The target was the RRM domain of RNA-binding protein 12 from Pongo abelii: GPTVIKVQNMPFTVSIDEILDFFYGYQVIPGSVCLKYNEKGMPTGEAMVAFESRDEATAAVIDLNDRPIGSRKVNLY

The starting binder was a nanobody, numbered sequentially along its chain: EVQLVESGGGLVQPGGSLRLSCAASGFTLEDIPTSWVRQAPGKGLEWIGRIHLKGYIIYNPSLKSLVTISRDNSKNTLYLQMNSLRAEDTATYYCARQGRVLYYGSDAYDIWGQGTTVTVSS

Co-folded model of the target and the binder:
Amino acid sequence: GPTVIKVQNMPFTVSIDEILDFFYGYQVIPGSVCLKYNEKGMPTGEAMVAFESRDEATAAVIDLNDRPIGSRKVNLY
Amino acid sequence: EVQLVESGGGLVQPGGSLRLSCAASGFTLEDIPTSWVRQAPGKGLEWIGRIHLKGYIIYNPSLKSLVTISRDNSKNTLYLQMNSLRAEDTATYYCARQGRVLYYGSDAYDIWGQGTTVTVSS
């Protein structure tokens, strides 16, 4: 079933398209990218992303952790 | 030009084995996940399995005991080993590169090979 991962350390200006490009070729559930905001409504550089299965999420973490979006290496949790 | 070219199909007897190859050019198999898919005559597409960038493989659970996917990075080539073949494994076998999900909001393959045909017959 669907499995969610956390993406951290993204640029505060990241777009949904940039996140989906980062996961190019992985089975991300369409529409599942959820950007996180703090209590002041400011981006935190984090998002939740759902994958079709635990195995797909595992593959994404293994392959893509520490890869950049823009100038920032992102962490996948 | 981005291409996938399958080879290794042919006529094989029931119980036999066959290894199919998928040579990629114009991109590196380590950069984008790639799947094996088959289509039996008169049937829809059946996904066999997918290999990811660092070699993590996900199989169709119904086929997992029948096939083995591997990759030779130095030859930029994906393999499908099939054992104990039966008549129901007769199909055209394709390799297909995974596409971007946001495009049409679905799991789409963006590059297909032309296929290689396996016929299992006595």
């Amino acid at each position: 079933g669907p499995t969610v991962i956390k993406v951290q350390n993204m640029p505060f200006t990241v777009s949904i398209d940039e996140i989906l490009d980062f996961f190019y070729g992985y089975q991300v559930i369409p529409g599942s990218v959820c950007l996180k905001y703090n209590e002041k409504g400011m981006p935190t550089g984090e998002a939740m992303v759902a994958f079709e299965s635990r195995d797909e999420a595992t593959a994404a973490v293994i392959d893509l952790n520490d890869r950049p979006i823009g100038s920032r290496k992102v962490n996948l949790y | 030009e981005v291409q996938l070219v399958e080879s290794g199909g042919g006529l094989v007897q029931p119980g036999g084995s066959l290894r199919l190859s998928c040579a990629a050019s114009g991109f590196t198999l380590e950069d984008i996940p790639t799947s094996w898919v088959r289509q039996a005559p008169g049937k829809g597409l059946e996904w066999i399995g997918r290999i990811h960038l660092k070699g993590y493989i996900i199989y169709n659970p119904s086929l997992k005991s029948l096939v083995t996917i591997s990759r030779d990075n130095s030859k930029n080539t994906l393999y499908l080993q099939m054992n104990s073949l039966r008549a129901e494994d007769t199909a055209t076998y394709y390799c297909a590169r995974q596409g971007r999900v946001l495009y049409y909001g679905s799991d789409a393959y963006d590059i297909w090979g032309q296929g290689t045909t396996v016929t299992v017959s006595s």

All structures and binding outcomes described here were computed rather than measured.

## Mutant 1: position 110

The first mutation was D to G at position 110 in CDR3, where the aspartate hydrogen-bonded to target Y24. It was predicted to weaken binding, and the starting design remained the current lead. No reliable binding pose emerged. Glycine cannot make the side-chain hydrogen bond and may also have loosened the loop.

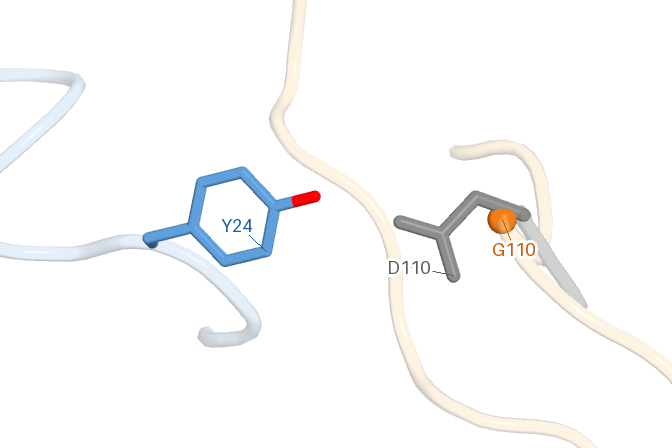
D to G at position 110 beside target Y24, with the old side chain gray, the new orange and target residues blue. These views use one predicted model apiece and draw its polar contacts as dashes; the text goes by what most predictions agree on, which may be fewer bonds.

## Mutant 2: position 53

Binder L53 in CDR2 rested against target Y26 and D63, and its backbone hydrogen-bonded to D63. Changing L to A at position 53 was predicted to be neutral and was not adopted. Alanine kept both D63 interactions but lost Y26, while binder H52 stopped packing against target E56. The lost packing appeared dispensable in this background.

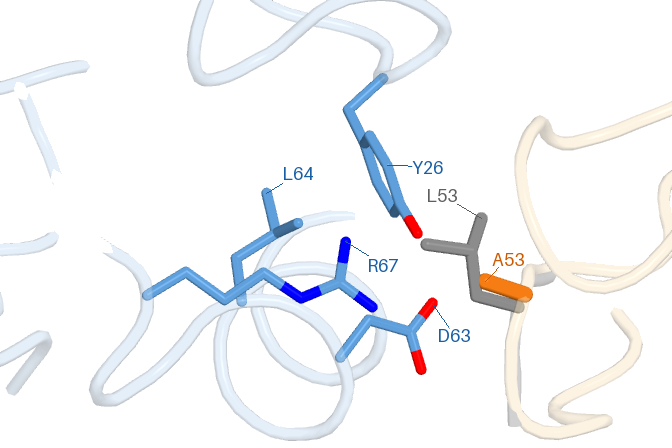
L to A at position 53, with target Y26 and D63.

## Mutant 3: positions 99 and 100

This mutant combined G to A at position 99 with R to F at position 100. The glycine grazed target Y24 and G25; the arginine formed salt bridges with target D17 and D21, hydrogen-bonded to the D17 backbone and lay against Y24. The modelled interaction became much weaker, with no dependable pose. Losing the positive charge beside two aspartates was a plausible cause, although the alanine may have contributed.

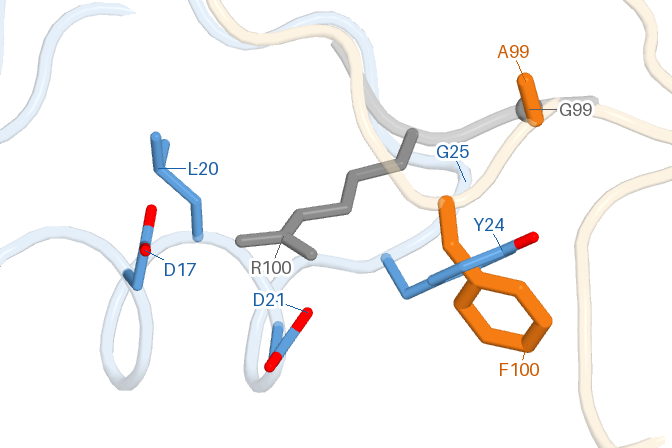
G to A at position 99 and R to F at position 100, overlaid on the earlier pose with target D17, D21 and Y24.

## Mutant 4: positions 52 and 98

H to Y at position 52 was paired with Q to L at position 98. The histidine contacted target Y26, E56 and A59 and hydrogen-bonded to E56, while the glutamine touched target G25. The pair was predicted to be deleterious. Leucine still met G25, but tyrosine retained only Y26 and A59. Binder R50 also lost target Q27, and binder R100 lost its bond to the target D17 backbone. The missing hydrogen bonds may have mattered, but neither mutation could be blamed alone.

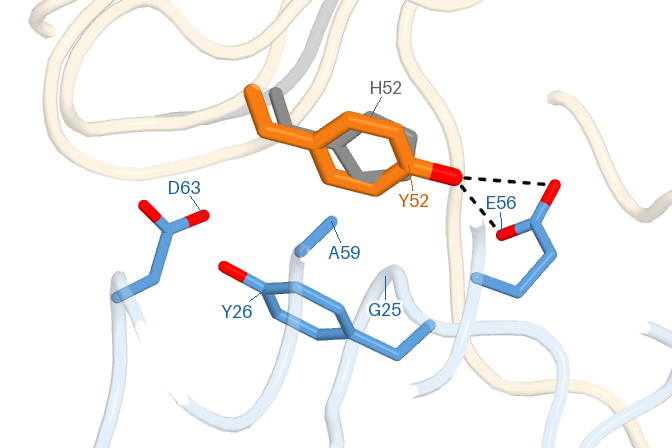
H to Y at position 52, with target Y26, E56 and A59.

## Mutant 5: positions 100, 101 and 105

The mutations were R to I at position 100, V to T at position 101 and G to L at position 105. The arginine paired with target D17 and D21, the valine contacted target V28 and P30, and the glycine brushed P30. Together they were predicted to weaken binding greatly, and the binder could not be placed reliably. As in mutant 3, removing the arginine's charge was a likely but unisolated cause.

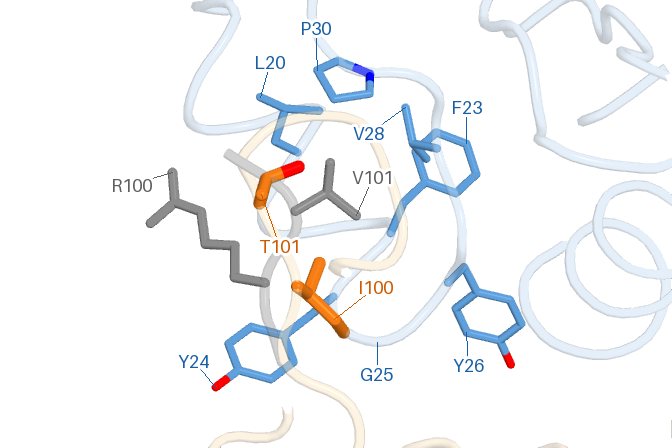
R to I at position 100 and V to T at position 101, overlaid on the earlier pose with target Y24, V28 and P30.

## Mutant 6: position 98

Q to N at position 98 shortened the side chain resting on target G25. This was predicted to strengthen binding, and the mutant became the current lead. Asparagine preserved the contact and added a hydrogen bond to the G25 backbone. Glycine leaves its backbone accessible, and the shorter amide probably met it at a more suitable distance.

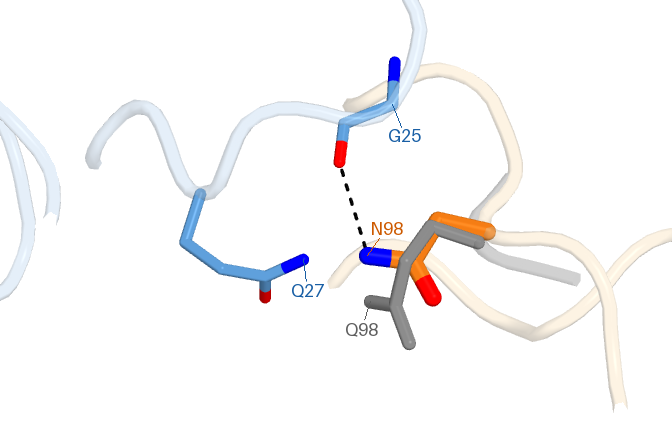
Q to N at position 98, with target G25 and Q27.

## Mutant 7: positions 52 and 99

H to F at position 52 accompanied G to Q at position 99. In the current lead, the histidine hydrogen-bonded to target E56, and the glycine shared a backbone-to-backbone hydrogen bond with target G25. The combination was predicted to be strongly deleterious. Phenylalanine kept the histidine's packing, but both bonds disappeared, as did contacts from binder R50 and L53 to target Q27 and Y26, respectively. Phenylalanine lacks a side-chain donor, and glutamine may have hindered the backbone's close approach.

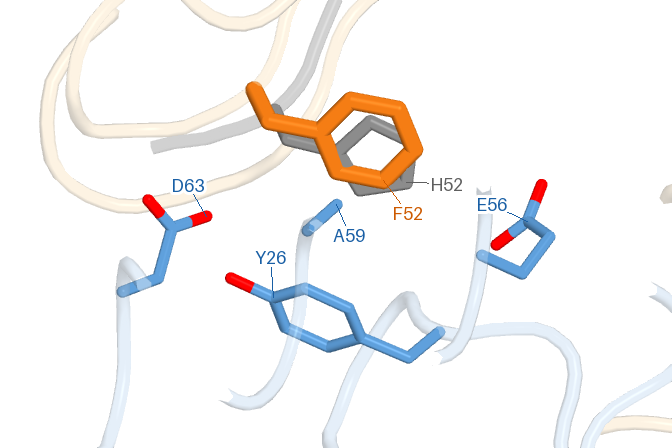
H to F at position 52, with target Y26, E56 and A59.

## Mutant 8: position 107

D to M at position 107 replaced a residue with no persistent target contact in the current lead. The modelled interaction weakened sharply, even though methionine reached target Q27. The contacts did not explain this result.

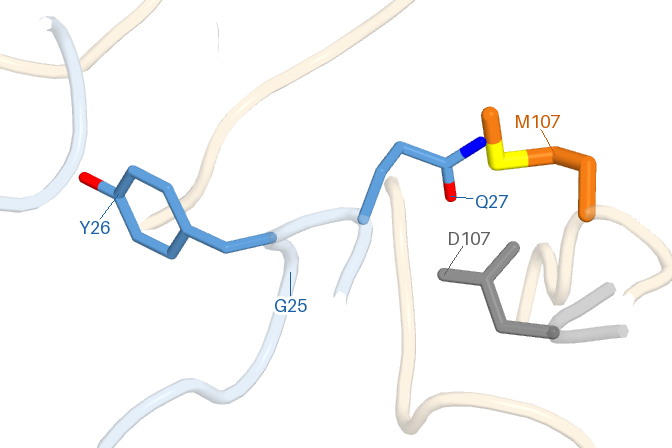
D to M at position 107, with target G25, Y26 and Q27.

## Mutant 9: position 33

Binder P33 in CDR1 sat against target G25 and Y26. Changing P to L at position 33 was predicted to weaken binding severely, and no trustworthy pose was obtained. The compact, rigid proline ring may have fitted this target loop better than a longer, flexible side chain.

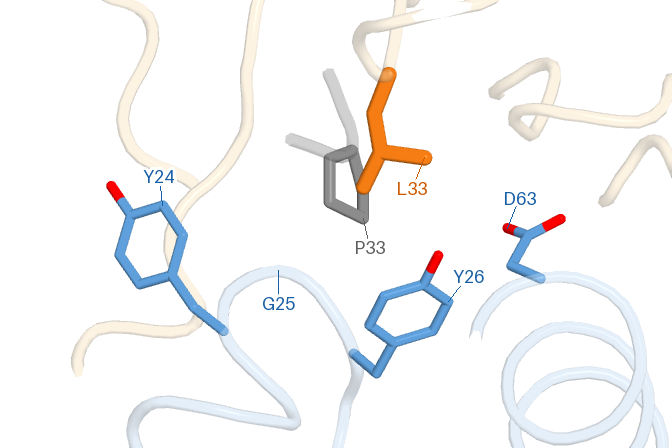
P to L at position 33, with target G25 and Y26.

## Mutant 10: positions 56 and 103

Y to I at position 56 was combined with Y to S at position 103. Binder Y56 hydrogen-bonded to target D55 and lay along D55, T58, A59 and I62; binder Y103 touched target I16. The pair was predicted to be beneficial, and both mutations entered the current lead. Isoleucine contacted only A59 and I62, while serine skimmed target P30 and G31. An aliphatic side chain may have suited that nonpolar patch of helix, but the two contributions were not separated.

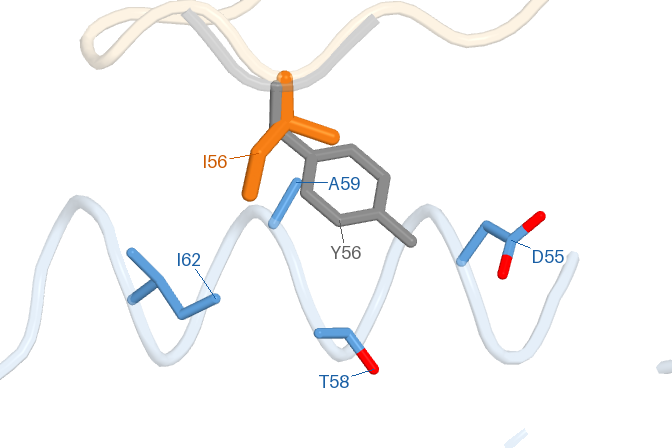
Y to I at position 56, with target D55, A59 and I62.

## Mutant 11: positions 98 and 103

This mutant carried N to H at position 98 and S to F at position 103. The asparagine bonded to the target G25 backbone, and the serine lightly touched target P30 and G31. The modelled interaction got weaker. Histidine kept the G25 bond and added another to target Q27, but binder R50 lost its Q27 contact; phenylalanine remained peripheral. The new bond may have come at a neighbour's expense, though either mutation could have been responsible.

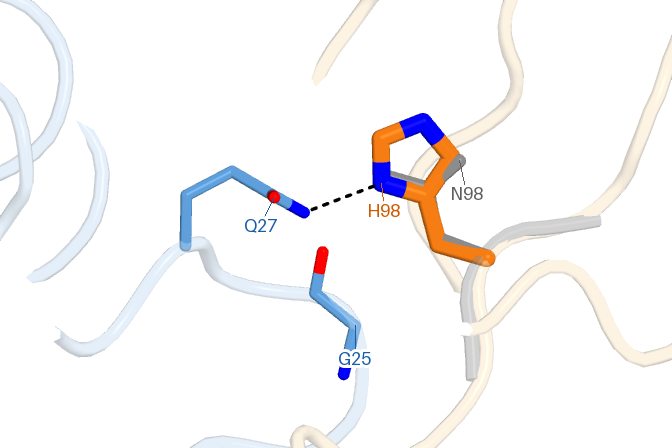
N to H at position 98, with target G25 and Q27.

## Mutant 12: positions 33 and 53

P to S at position 33 and L to A at position 53 altered two residues that touched target Y26. A large weakening of binding was predicted. Serine hydrogen-bonded to the target G25 backbone and alanine retained target D63, but neither reached Y26. Binder N98 lost its G25 bond, and binder R50 lost a salt bridge to target E52. Together with mutant 9, this suggested a preference for proline, although the alanine may have shared the cost.

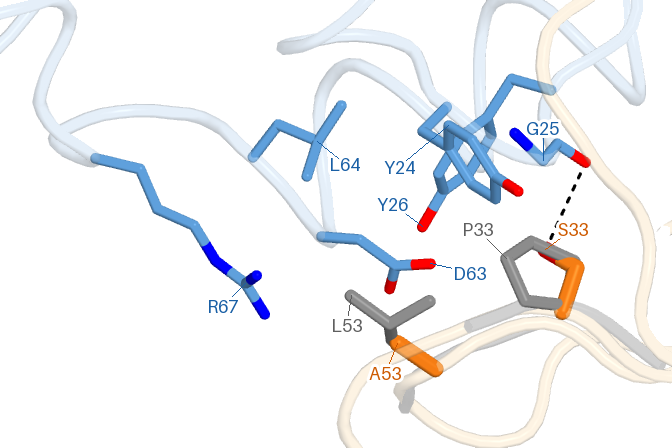
P to S at position 33 and L to A at position 53, with target G25, Y26 and D63.

## Mutant 13: positions 52, 53 and 103

The mutations were H to Y at position 52, L to A at position 53 and S to F at position 103. Histidine and leucine both met target Y26, while serine lay near target P30. The set was predicted to be highly deleterious. Tyrosine hydrogen-bonded to target E56 without packing against it, alanine lost Y26, and phenylalanine only grazed P30. Binder I32 and R50 lost target Y24 and E52, respectively. Poorer CDR2 packing may have outweighed contacts gained with target I62 and Q27.

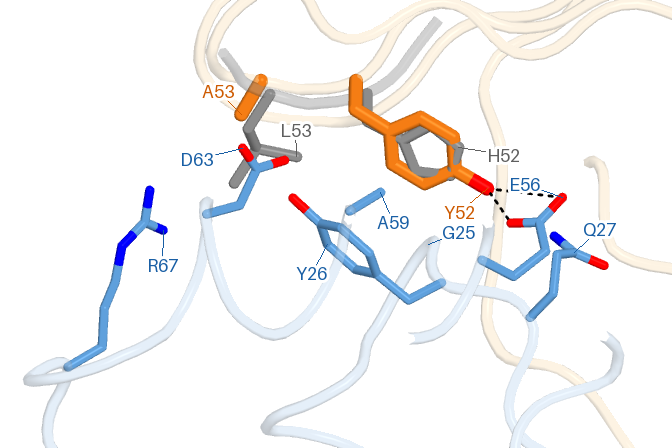
H to Y at position 52 and L to A at position 53, with target Y26, E56 and D63.

## Mutant 14: positions 52 and 104

H to R at position 52 came with Y to F at position 104. The histidine engaged target Y26, E56 and A59, whereas the tyrosine had no stable partner. The modelled interaction became far weaker. Arginine left Y26 and E56 for a salt bridge with target D63, and binder L53 lost its backbone bond to D63; phenylalanine stayed unengaged. New polar contacts elsewhere, including binder D31 to target R67, apparently did not compensate for the disturbance in CDR2.

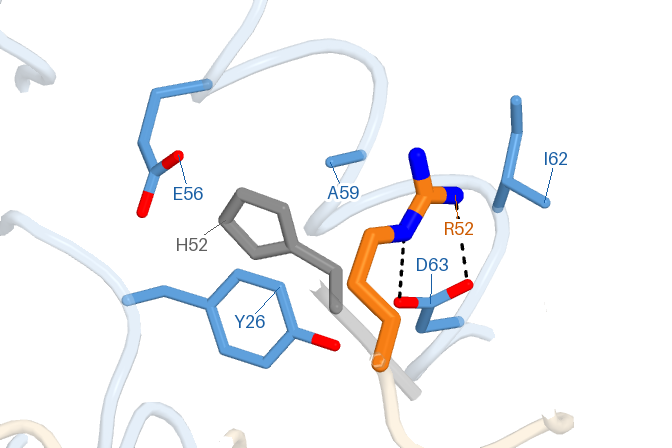
H to R at position 52, with target Y26, E56 and D63.

## Mutant 15: positions 50, 58 and 105

This mutant joined R to S at position 50, I to F at position 58 and G to D at position 105. The arginine touched target Q27 and formed salt bridges with E52 and E56, the isoleucine contacted target D55 and E56, and the glycine had no lasting contact. Binding was predicted to weaken substantially. Neither serine nor aspartate held the target, phenylalanine exchanged E56 for A59, and binder G99 lost its bond to target G25. Making the binder more negative probably suited this acidic surface poorly.

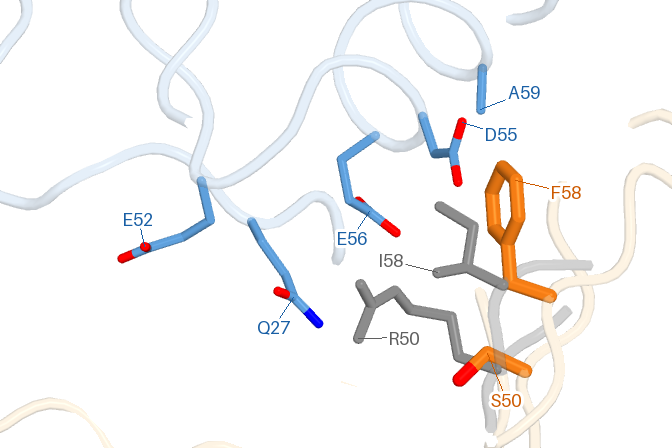
R to S at position 50 and I to F at position 58, with target E52, D55 and E56.

## Mutant 16: positions 50, 52 and 97

R to Y at position 50, H to V at position 52 and R to T at position 97 were introduced together. Binder R50 and H52 both made polar contacts with target E56, while binder R97 scarcely reached target Y24. The predicted effect was severely deleterious, and the pose was uncertain. Removing both polar partners of E56 offered a plausible explanation, without singling out any mutation.

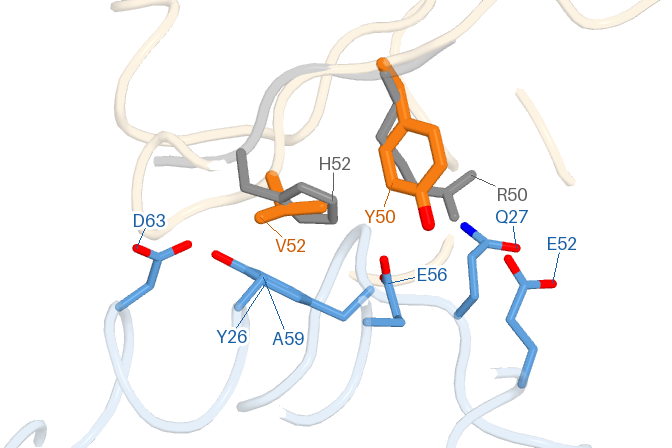
R to Y at position 50 and H to V at position 52, overlaid on the earlier pose with target Q27, E52 and E56.

## Mutant 17: positions 52, 103 and 104

The mutations were H to Y at position 52, S to Y at position 103 and Y to P at position 104. The histidine engaged target Y26, E56 and A59, the serine brushed target P30 and G31, and binder Y104 lacked a consistent partner. The modelled interaction got stronger, and all three mutations passed into the current lead.

Binder Y52 kept both the packing and the hydrogen bond with E56, unlike in mutants 4 and 13. Proline settled against target I29 and P30, while the restored binder Y103 stayed marginal. The binder G105 backbone bonded to target E52, which lost its salt bridge with binder R50. Binder K54 and V101 gained packing, and I32 and L53 lost some. Proline may have stiffened CDR3 favorably, but the gain belonged to the combination.

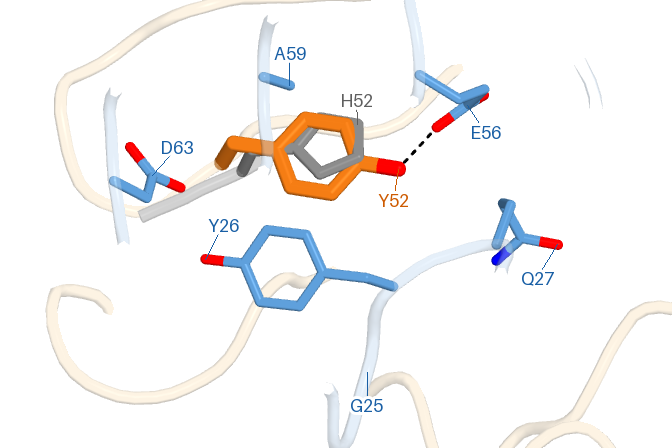
H to Y at position 52, with target Y26, E56 and A59.

## Mutant 18: position 53

L to A at position 53 was tested in the current lead, where leucine contacted target D63 and bonded to it through the backbone. The mutation was predicted to weaken binding greatly and was not kept. Alanine preserved both interactions, and binder K54 gained packing against D63, so the contacts left the loss unexplained. The contrast with mutant 2 indicated that tolerance of alanine depended on the surrounding sequence.

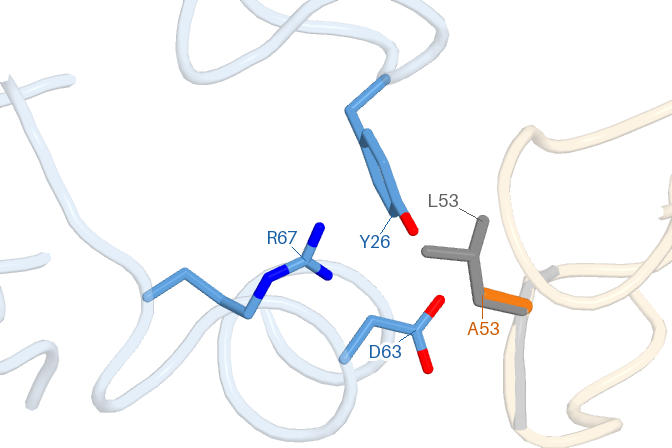
L to A at position 53, with target Y26, D63 and R67.

## The resulting design

Mutant 17 was the best design overall and was predicted to bind far more strongly than the starting nanobody, with a confidently modelled interface. Its net mutations were H to Y at position 52, Y to I at position 56, Q to N at position 98 and Y to P at position 104.

Its sequence was: EVQLVESGGGLVQPGGSLRLSCAASGFTLEDIPTSWVRQAPGKGLEWIGRIYLKGIIIYNPSLKSLVTISRDNSKNTLYLQMNSLRAEDTATYYCARNGRVLYPGSDAYDIWGQGTTVTVSS

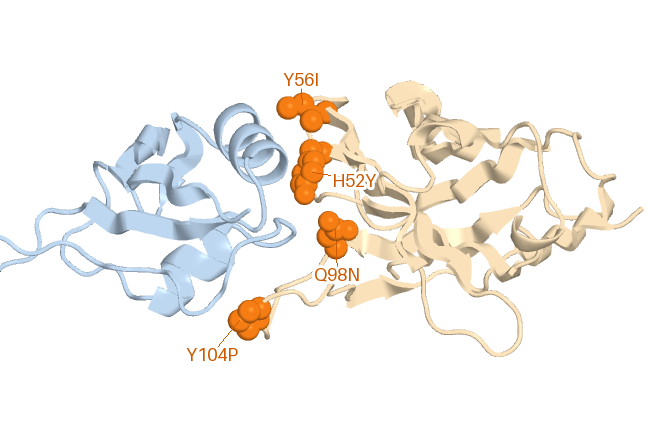
The final complex, with the target pale blue, the binder pale orange and side chains that differ from the start as orange spheres.

The predictions favored a binder that fitted closely around the target loop from Y24 to P30. On the binder, this meant a compact proline at 33, asparagine at 98 and glycine at 99 bonding to the target G25 backbone, and aspartate at 110 bonding to target Y24. Small nonpolar side chains at binder positions 101 and 104 covered target P30.

Against the acidic target helices, the predictions favored binder arginines at 50 and 100, facing target E56 and the D17 and D21 pair, respectively. Binder position 52 was best served by an aromatic hydrogen-bond donor directed at E56, with aliphatic side chains at 53, 56 and 58. Several of these preferences rested on combined mutations. The predictions argued against removing either arginine, enlarging binder G99, replacing binder P33, D107 or D110, or shortening binder L53 in the final background.